# Fitting an antibody to a DUF2187 protein

How can an antibody cover oily side chains without stranding the charged and polar groups between them? That is the problem posed by this site on a DUF2187 domain-containing protein from Lactobacillaceae, where strands, helices and loops bring all three together. The structures and outcomes below come from a structural model: they are plausible predictions, untested by experiment.

Target sequence: MAQISVGDRVKCQKNGNTDYDFYAKVEKIYENSAFVTITHYDLRDDINVAELQYRAVIALKKMKPAKPTAGEAKQLQAVSAAMLAE

Starting antibody Fv: VH: EVQLLQSGAELVRPGALVKLSCKASGFTSSNYDIHWVKQRPEQGLEWFGWIQMSDGVLIYDPKFQGKASITADTSSNTAYLQLSSLTSEDTAVYYCAGDRGYRIYIEYWGQGTSVTVSS VL: DVLMTQTPLSLPVSLGDQASISCRSSQSSRRFVLIPVIEWYLQKPGQSPKLLIYKRSNRASGVPDRFSGSGSGTDFTLKISRVEAEDLGVYYCFQSFDAPFTFGGGTKLEIK

Folding the sequences together gives this model.
């Protein structure tokens, strides 16, 4: 299992709070989970991700180091400063 | 409509182990979280743990690691708090409290369970 | 860890007075989120805490409009424009933007 550190970019498996996998930045590490800020998500989760204020706690085993591919970056919704300024 | 019903008061001896329960009802989905909060007599509130009921993910305050063990039975909507190696410092009311999963603030509170550690 | 320093510890008032309770975080909430997750709770004697204000400034259902929350960065305030007898008890601020989450030390609102 790849070691996850603060500042890493990760792909996270969906949990009960989102319907689709998402990409995030690791902000803090706990014993077997991490607090992350969402960077890219499936637009069908738009309301769910906004309710989370673009953040989540995800089990370490449910994430891996990754950034969106070029294709994914075109199709996923990126979190912007305007979204966070609500 | 949402209710958190906690188990009854406990009177226990030092060194003992106690397991408290918190039964949730009225949530419209399994996407809710249970928090545990300690209040010693005449003292303030102290958060010490969180369990995501949707997937069982846990966070503890490091000061409570080893003292507190939080578990859940999602089929019965019940969270549990186990306290071990009890001392007089563990005498407190223990609250469970809930949020709606993708809300990030505690909205609902149980009635509290009094734990008294008496030698 | 983020500490919440709450002042005053005791706030004696007369009915009808304004009351103001301050809570200061040891780190700016903007390191974690742009919209602070700061809540205020009231605990009356013998009762569980009850939510008054969520996400800094939103009143919970059934909370009178004489309660208001405000603040930014590290400084947050709960105001009561006209204190009534049912407002007496202990007020707590709470941060949930960085685990472990933390309460302020409490402010006892009481009749002088």

Residues are numbered sequentially along each chain, rather than by an antibody scheme. Each mutant is compared with the parent, the best design so far.

## The CDR3 loops and their neighbors

What do heavy-chain G101D and I104V do together with light-chain L34F? The mutant ranks lower. In the parent, heavy-chain Ile104 rests against target Arg55 and light-chain Leu34 against target Leu84, while heavy-chain Gly101 only grazes target Asn17 and Leu52. The mutant cannot be placed reliably, so its contacts offer no explanation.

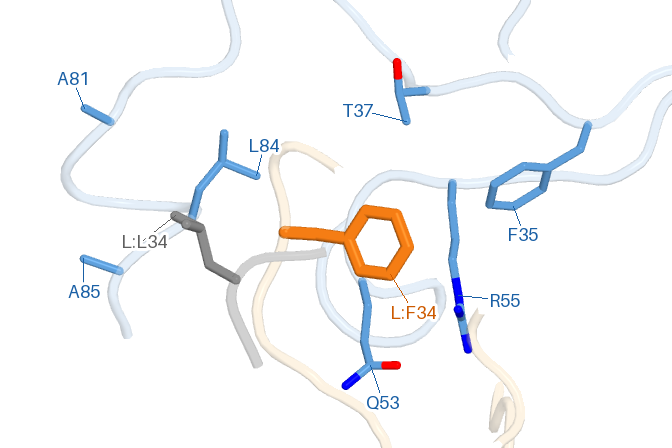
Light-chain L34F near target Arg55, Leu84 and Ala85, with the old side chain gray, the new one orange and target residues blue, as in all the close-ups. Throughout, dashed lines are the polar contacts of just the one model drawn; the text follows the consensus of the predictions, so the two can differ.

How does CDR-L3 respond to light-chain F97K, D98E and P100R? The predicted effect is negative, and the binding position becomes uncertain. The parent's light-chain Asp98 forms a salt bridge with target Lys28. Adding positive charges on either side might oppose that attraction, though this is only an inference.

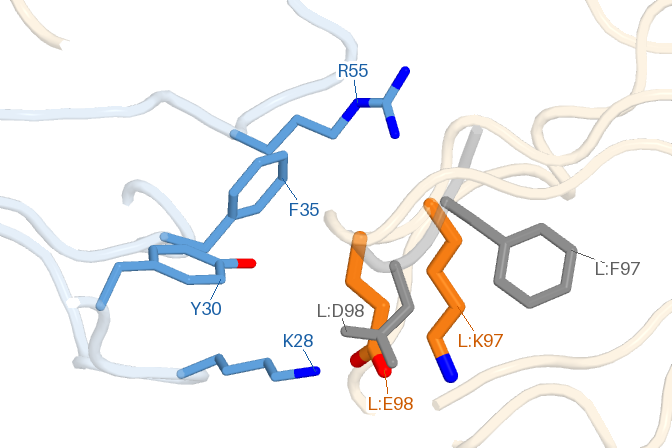
Light-chain D98E and F97K with target Lys28, Tyr30, Phe35 and Arg55.

What follows from heavy-chain G101V and I104W in CDR-H3? They bring a predicted gain, and this mutant becomes the parent. Val101 lies against target Asn17. Trp104 keeps the contact with target Arg55, adds target Leu52 and hydrogen-bonds to that leucine's backbone. Tryptophan offers both a broad face and an NH donor, which plausibly suits this mixed surface. Heavy-chain Gln52 and Ser54 also gain hydrogen bonds to the target's Asn15–Asn17 loop, and neither change can be credited alone.

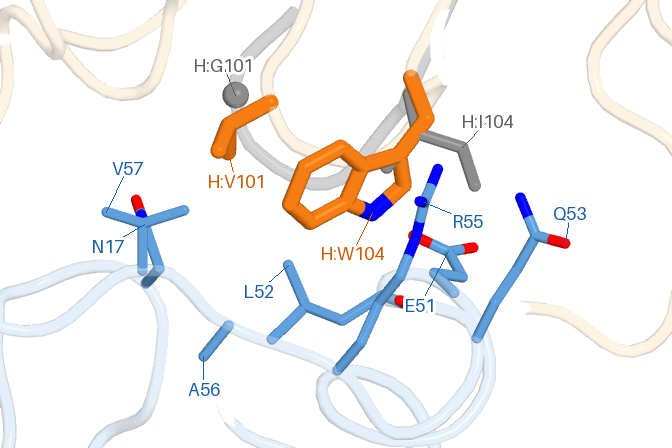
Heavy-chain I104W and G101V with target Asn17, Leu52, Arg55 and Val57.

Where do heavy-chain I59M and Y102F, with light-chain V37A, leave the design? It scores below the parent. Heavy-chain Met59 still meets target Tyr30 and Val57, and Phe102 keeps target Glu51 and Leu52 while adding Asn17. Light-chain position 37 remains marginal. Despite new contacts elsewhere, heavy-chain Gln52 and Ser54 lose hydrogen bonds to the target, which may explain the decline.

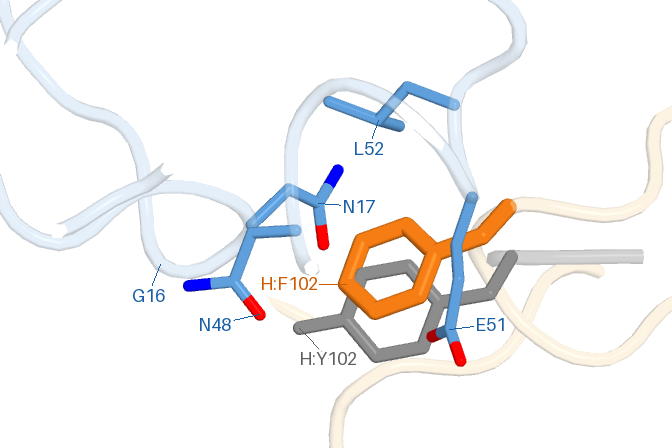
Heavy-chain Y102F with target Asn17, Glu51 and Leu52.

## The heavy-chain rim and the target's asparagine loop

What happens with heavy-chain N31D, D55G and Y102N? The result is a large predicted loss, with no dependable placement on the target. In the parent, heavy-chain Asn31 hydrogen-bonds to the backbone of target Gly16, and Tyr102 covers target Glu51 and Leu52. Aspartate lacks asparagine's side-chain donor, and asparagine covers less surface than tyrosine; either could matter.

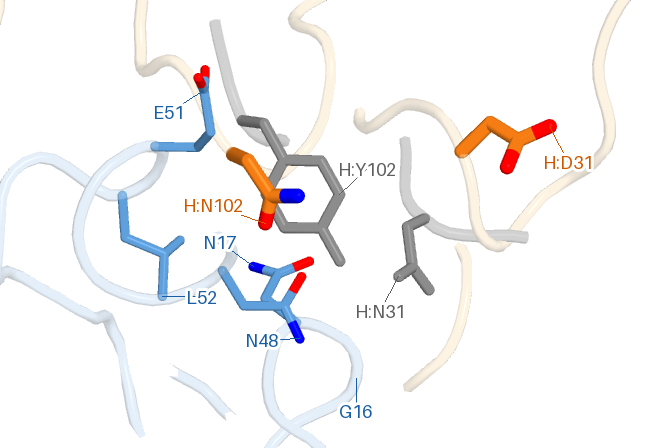
Heavy-chain Y102N and N31D with target Gly16, Asn17, Glu51 and Leu52.

How do heavy-chain D55E and V57F fare alongside light-chain A99W? This mutant ranks far lower, and the model cannot settle on a complex. The parent's heavy-chain Val57 touches target Ala59, while light-chain Ala99 sits against target Tyr30 and makes a backbone hydrogen bond to target Lys28. Large rings may crowd these close approaches.

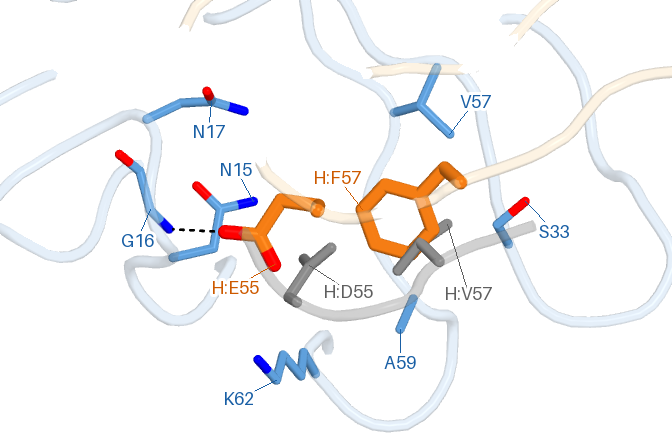
Heavy-chain V57F and D55E with target Asn15, Val57, Ala59 and Lys62.

What is the effect of heavy-chain S54R with light-chain F32V and V33A? The mutant is predicted to bind worse. Heavy-chain Arg54 trades serine's hydrogen bonds to target Asn15 and Asn17 for a bond to the Gly16 backbone. Light-chain position 32 moves from target Phe35 to Leu84, and position 33 loses target Arg55. A new salt bridge from heavy-chain Arg100 to target Glu51 apparently does not make up for the losses.

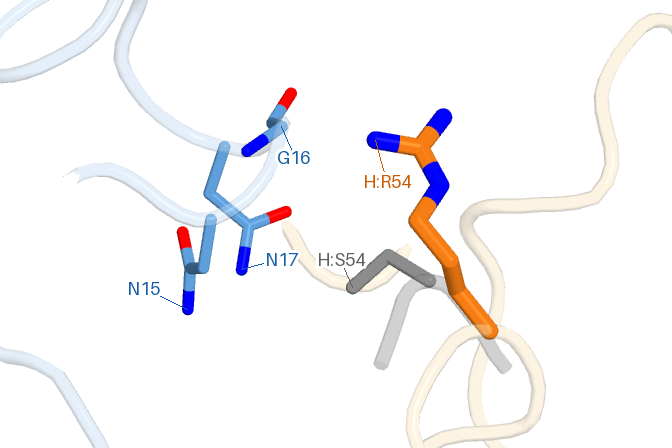
Heavy-chain S54R with target Asn15, Gly16 and Asn17.

## Around target Glu51 and Arg55

What comes of heavy-chain Y102R with light-chain V37F and D98E? The mutant ranks higher and takes over as parent. Heavy-chain Arg102 forms a salt bridge with target Glu51, which tyrosine only leaned against. Light-chain Phe37 reaches target Gln53 and Arg55, where valine hardly made contact. Light-chain Glu98 retains the salt bridge to target Lys28 and now also lies along it. Charge pairing and fuller coverage probably both help, though their shares are unknown.

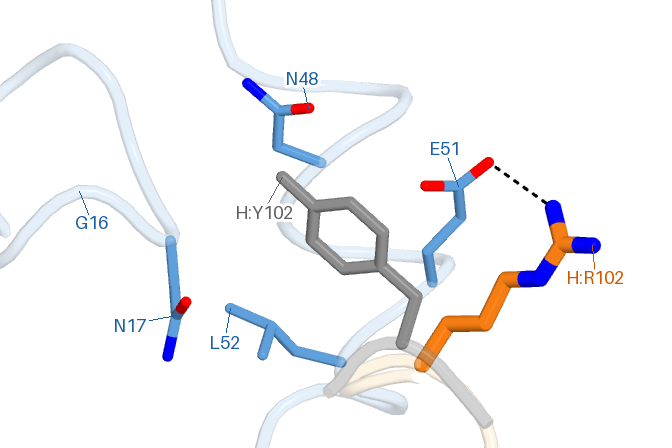
Heavy-chain Y102R with target Asn48, Glu51 and Leu52.

How does the design take heavy-chain Q52N and W104Y with light-chain F32L? It scores far below the parent, and the antibody shifts on the target. The shorter heavy-chain Asn52 loses glutamine's hydrogen bond to the target Val57 backbone. Tyr104 bonds to that backbone instead of target Leu52's, but gives up close contact with target Phe35, Ala56 and Val57. Light-chain Leu32 lets go of target Glu27 and Phe35. These combined losses may account for the drop.

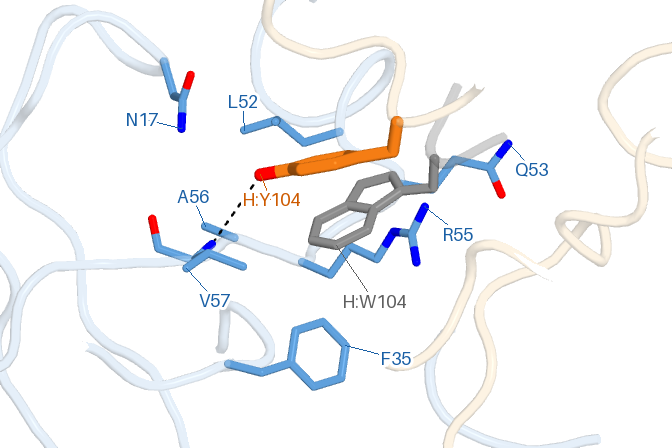
Heavy-chain W104Y with target Phe35, Leu52, Arg55 and Val57.

What about heavy-chain I59T and R102N with light-chain F37R? The predicted effect is strongly negative, and no trustworthy complex emerges. Heavy-chain Thr59 offers less nonpolar surface to target Tyr30 and Val57, and Asn102 cannot form a salt bridge with target Glu51. Light-chain Arg37 would put a positive charge beside target Arg55. Each is a possible cause.

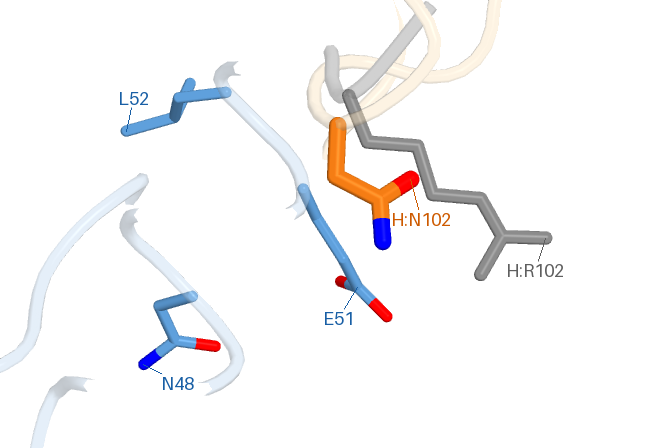
Heavy-chain R102N, laid onto the parent's pose, with target Asn48, Glu51 and Leu52.

What do light-chain L34E, F37Y and A99Y do together? The mutant is predicted to bind much worse. Glu34 abandons target Leu84 and Ala85, nonpolar partners poorly suited to a carboxylate. Tyr37 hydrogen-bonds to target Arg55 in place of the earlier packing. Tyr99 still touches target Tyr30 but loses alanine's backbone hydrogen bonds to target Lys28 and Tyr30. Light-chain Asp1 also loses its salt bridge to that lysine, suggesting that this edge loosens.

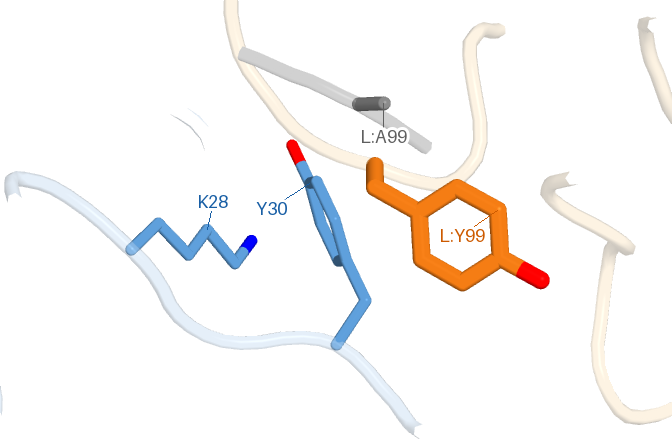
Light-chain A99Y with target Lys28 and Tyr30.

How do heavy-chain V101K and W104Y combine with light-chain F32M? The mutant ranks about level with the parent, which is retained. Heavy-chain Lys101 leaves target Asn17 and takes over the Glu51 salt bridge from Arg102. Tyr104 again covers less than tryptophan, and light-chain Met32 has no lasting contact. New backbone hydrogen bonds from heavy-chain Arg103 to target Gln53 and Arg55 may compensate. Thus W104Y need not bring a large predicted loss.

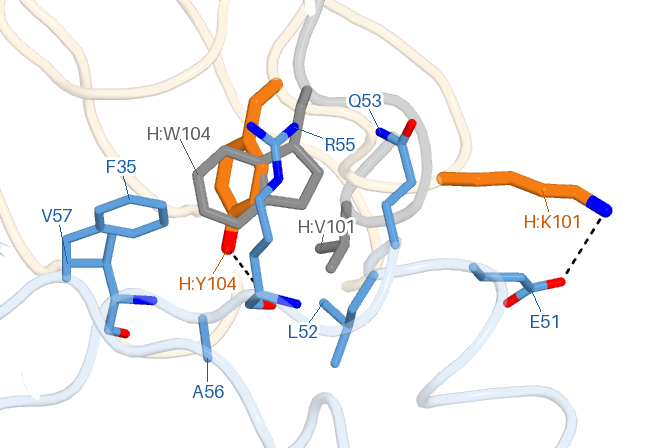
Heavy-chain W104Y and V101K with target Glu51, Leu52, Arg55 and Val57.

## CDR-L1 and the flanking contacts

What results from heavy-chain S29F with light-chain L34G and F37Y? The mutant scores above the parent and replaces it. Light-chain Gly34 exchanges leucine's side-chain contacts for a backbone-to-backbone hydrogen bond with target Leu84, perhaps because glycine permits a closer approach. Tyr37 keeps target Gln53 and Arg55 covered. Light-chain Ile35 gains a backbone hydrogen bond to target Gln53, and heavy-chain Arg103 pairs with target Glu51, although light-chain Phe32 disengages. Heavy-chain position 29 has no stable target contact before or after, so its role is unexplained.

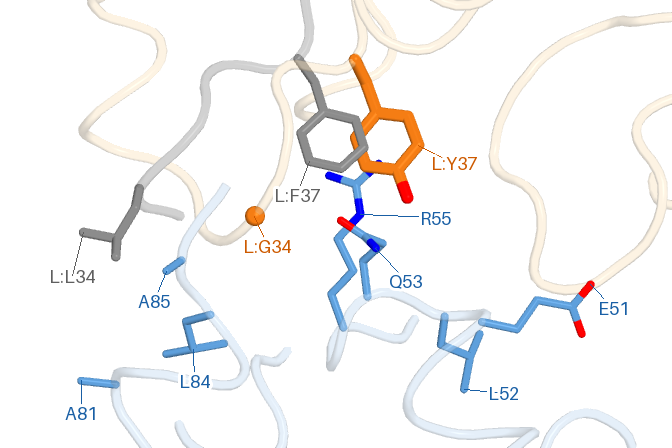
Light-chain F37Y and L34G with target Gln53, Arg55, Leu84 and Ala85.

How do light-chain F32K, Y37F and A99F compare? They give a predicted loss. Lys32 newly engages target Ala85 and Glu86, and Phe37 keeps tyrosine's partners. Phe99 adds contact with target Val57 but loses the backbone hydrogen bond to target Tyr30. Salt bridges from heavy-chain Arg103 to target Glu51 and light-chain Asp1 to target Lys28 disappear, as does heavy-chain Gln65's bond to target Glu31. These losses seem to outweigh the additions.

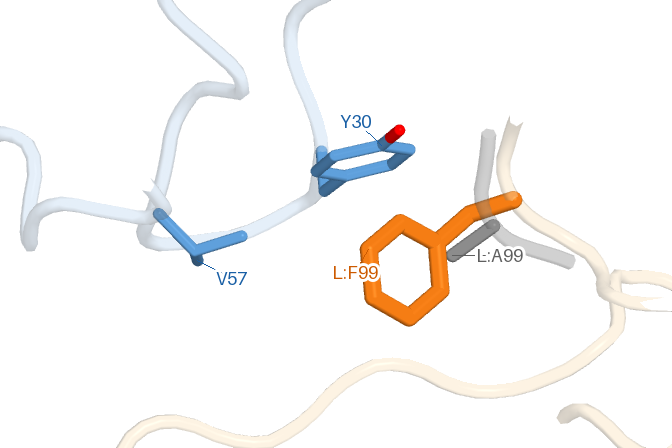
Light-chain A99F with target Tyr30 and Val57.

What if light-chain F32K and Y37F come with R31G instead? This mutant ranks lower. Gly31 only brushes target Glu27, Lys32 finds no steady partner, and Phe37 still covers target Gln53 and Arg55. The heavy-chain Arg103 salt bridge vanishes again, along with the light-chain Ile35 hydrogen bond. Tyrosine's hydroxyl may support this network indirectly, but both mutants also carry F32K, so the cause stays open.

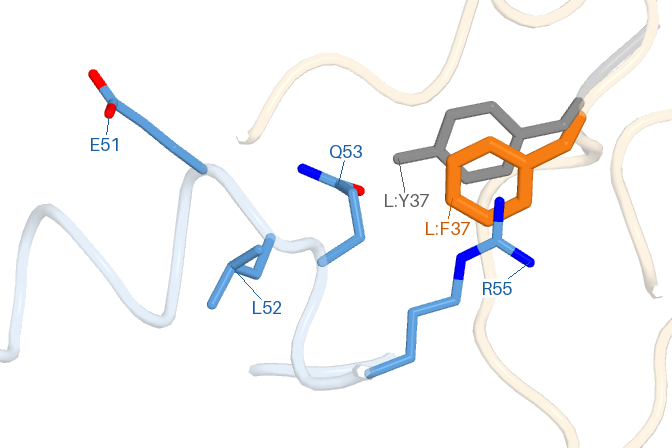
Light-chain Y37F with target Glu51, Leu52, Gln53 and Arg55.

What do heavy-chain S54F and R103Q do with light-chain V33S? The predicted effect is negative. Heavy-chain Phe54 spreads over target Asn15, Gly16 and Asn17, but neighboring Asp55 loses its hydrogen bond to Asn15. Neutral Gln103 gives up the salt bridge to target Glu51. Light-chain Ser33 loses valine's fit against target Thr37 and Leu84. The added aromatic contact appears insufficient to offset these losses.

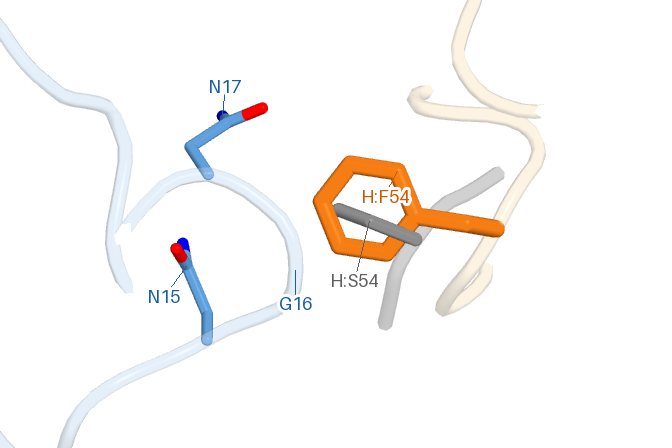
Heavy-chain S54F with target Asn15, Gly16 and Asn17.

What happens with heavy-chain D55Y and light-chain Y37S and A99N? The mutant scores far below the parent, and its placement is unreliable. The changes remove the carboxylate that hydrogen-bonds to target Asn15, the ring covering target Gln53 and Arg55, and the alanine beside target Tyr30. Disturbing these separate anchors at once could explain the result.

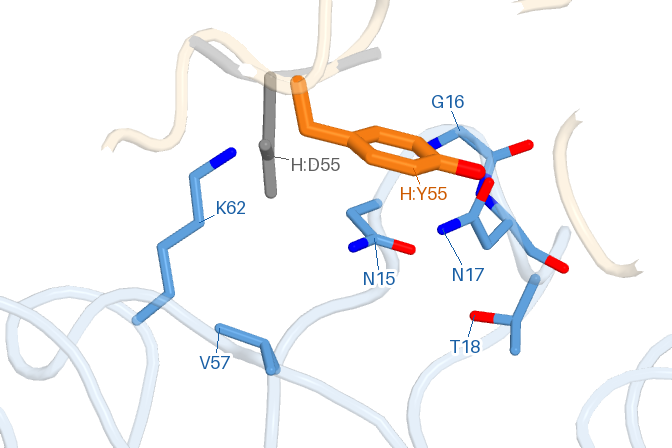
Heavy-chain D55Y, laid onto the parent's pose, with target Asn15, Gly16, Asn17 and Lys62.

## What this target wants

The best design carries heavy-chain S29F, G101V, Y102R and I104W with light-chain L34G, V37Y and D98E. It ranks far higher than the start, and its interface is predicted with confidence.

Final sequence: VH: EVQLLQSGAELVRPGALVKLSCKASGFTFSNYDIHWVKQRPEQGLEWFGWIQMSDGVLIYDPKFQGKASITADTSSNTAYLQLSSLTSEDTAVYYCAGDRVRRWYIEYWGQGTSVTVSS VL: DVLMTQTPLSLPVSLGDQASISCRSSQSSRRFVGIPYIEWYLQKPGQSPKLLIYKRSNRASGVPDRFSGSGSGTDFTLKISRVEAEDLGVYYCFQSFEAPFTFGGGTKLEIK

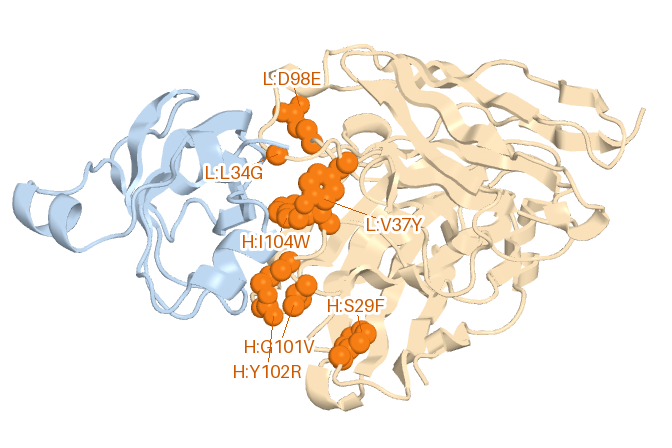
The whole final complex, with the target pale blue, the binder pale orange and side chains that differ from the start as orange spheres.

The predictions favor aromatic coverage at the center: heavy-chain Trp104 across target Phe35, Leu52 and Arg55 through Val57, and light-chain Tyr37 against target Gln53 and Arg55. They favor positive charge facing target Glu51, from heavy-chain Arg102 and Arg103, and negative charge facing target Lys28, from light-chain Glu98 and Asp1.

Around these, the favored design keeps nonpolar heavy-chain Trp50 and Ile59 against target Val57, with polar heavy-chain Gln52 bonding to its backbone and Asp55 to target Asn15. Small light-chain residues, Gly34 and Ala99, make backbone hydrogen bonds at the edges, while light-chain Val33 covers target Leu84.

The predictions discourage enlarging light-chain position 99, putting an acid at light-chain 34, placing arginine or serine at light-chain 37, and removing the positive charges near target Glu51. Because every mutant combines several changes, these preferences are inferences from combinations rather than isolated effects.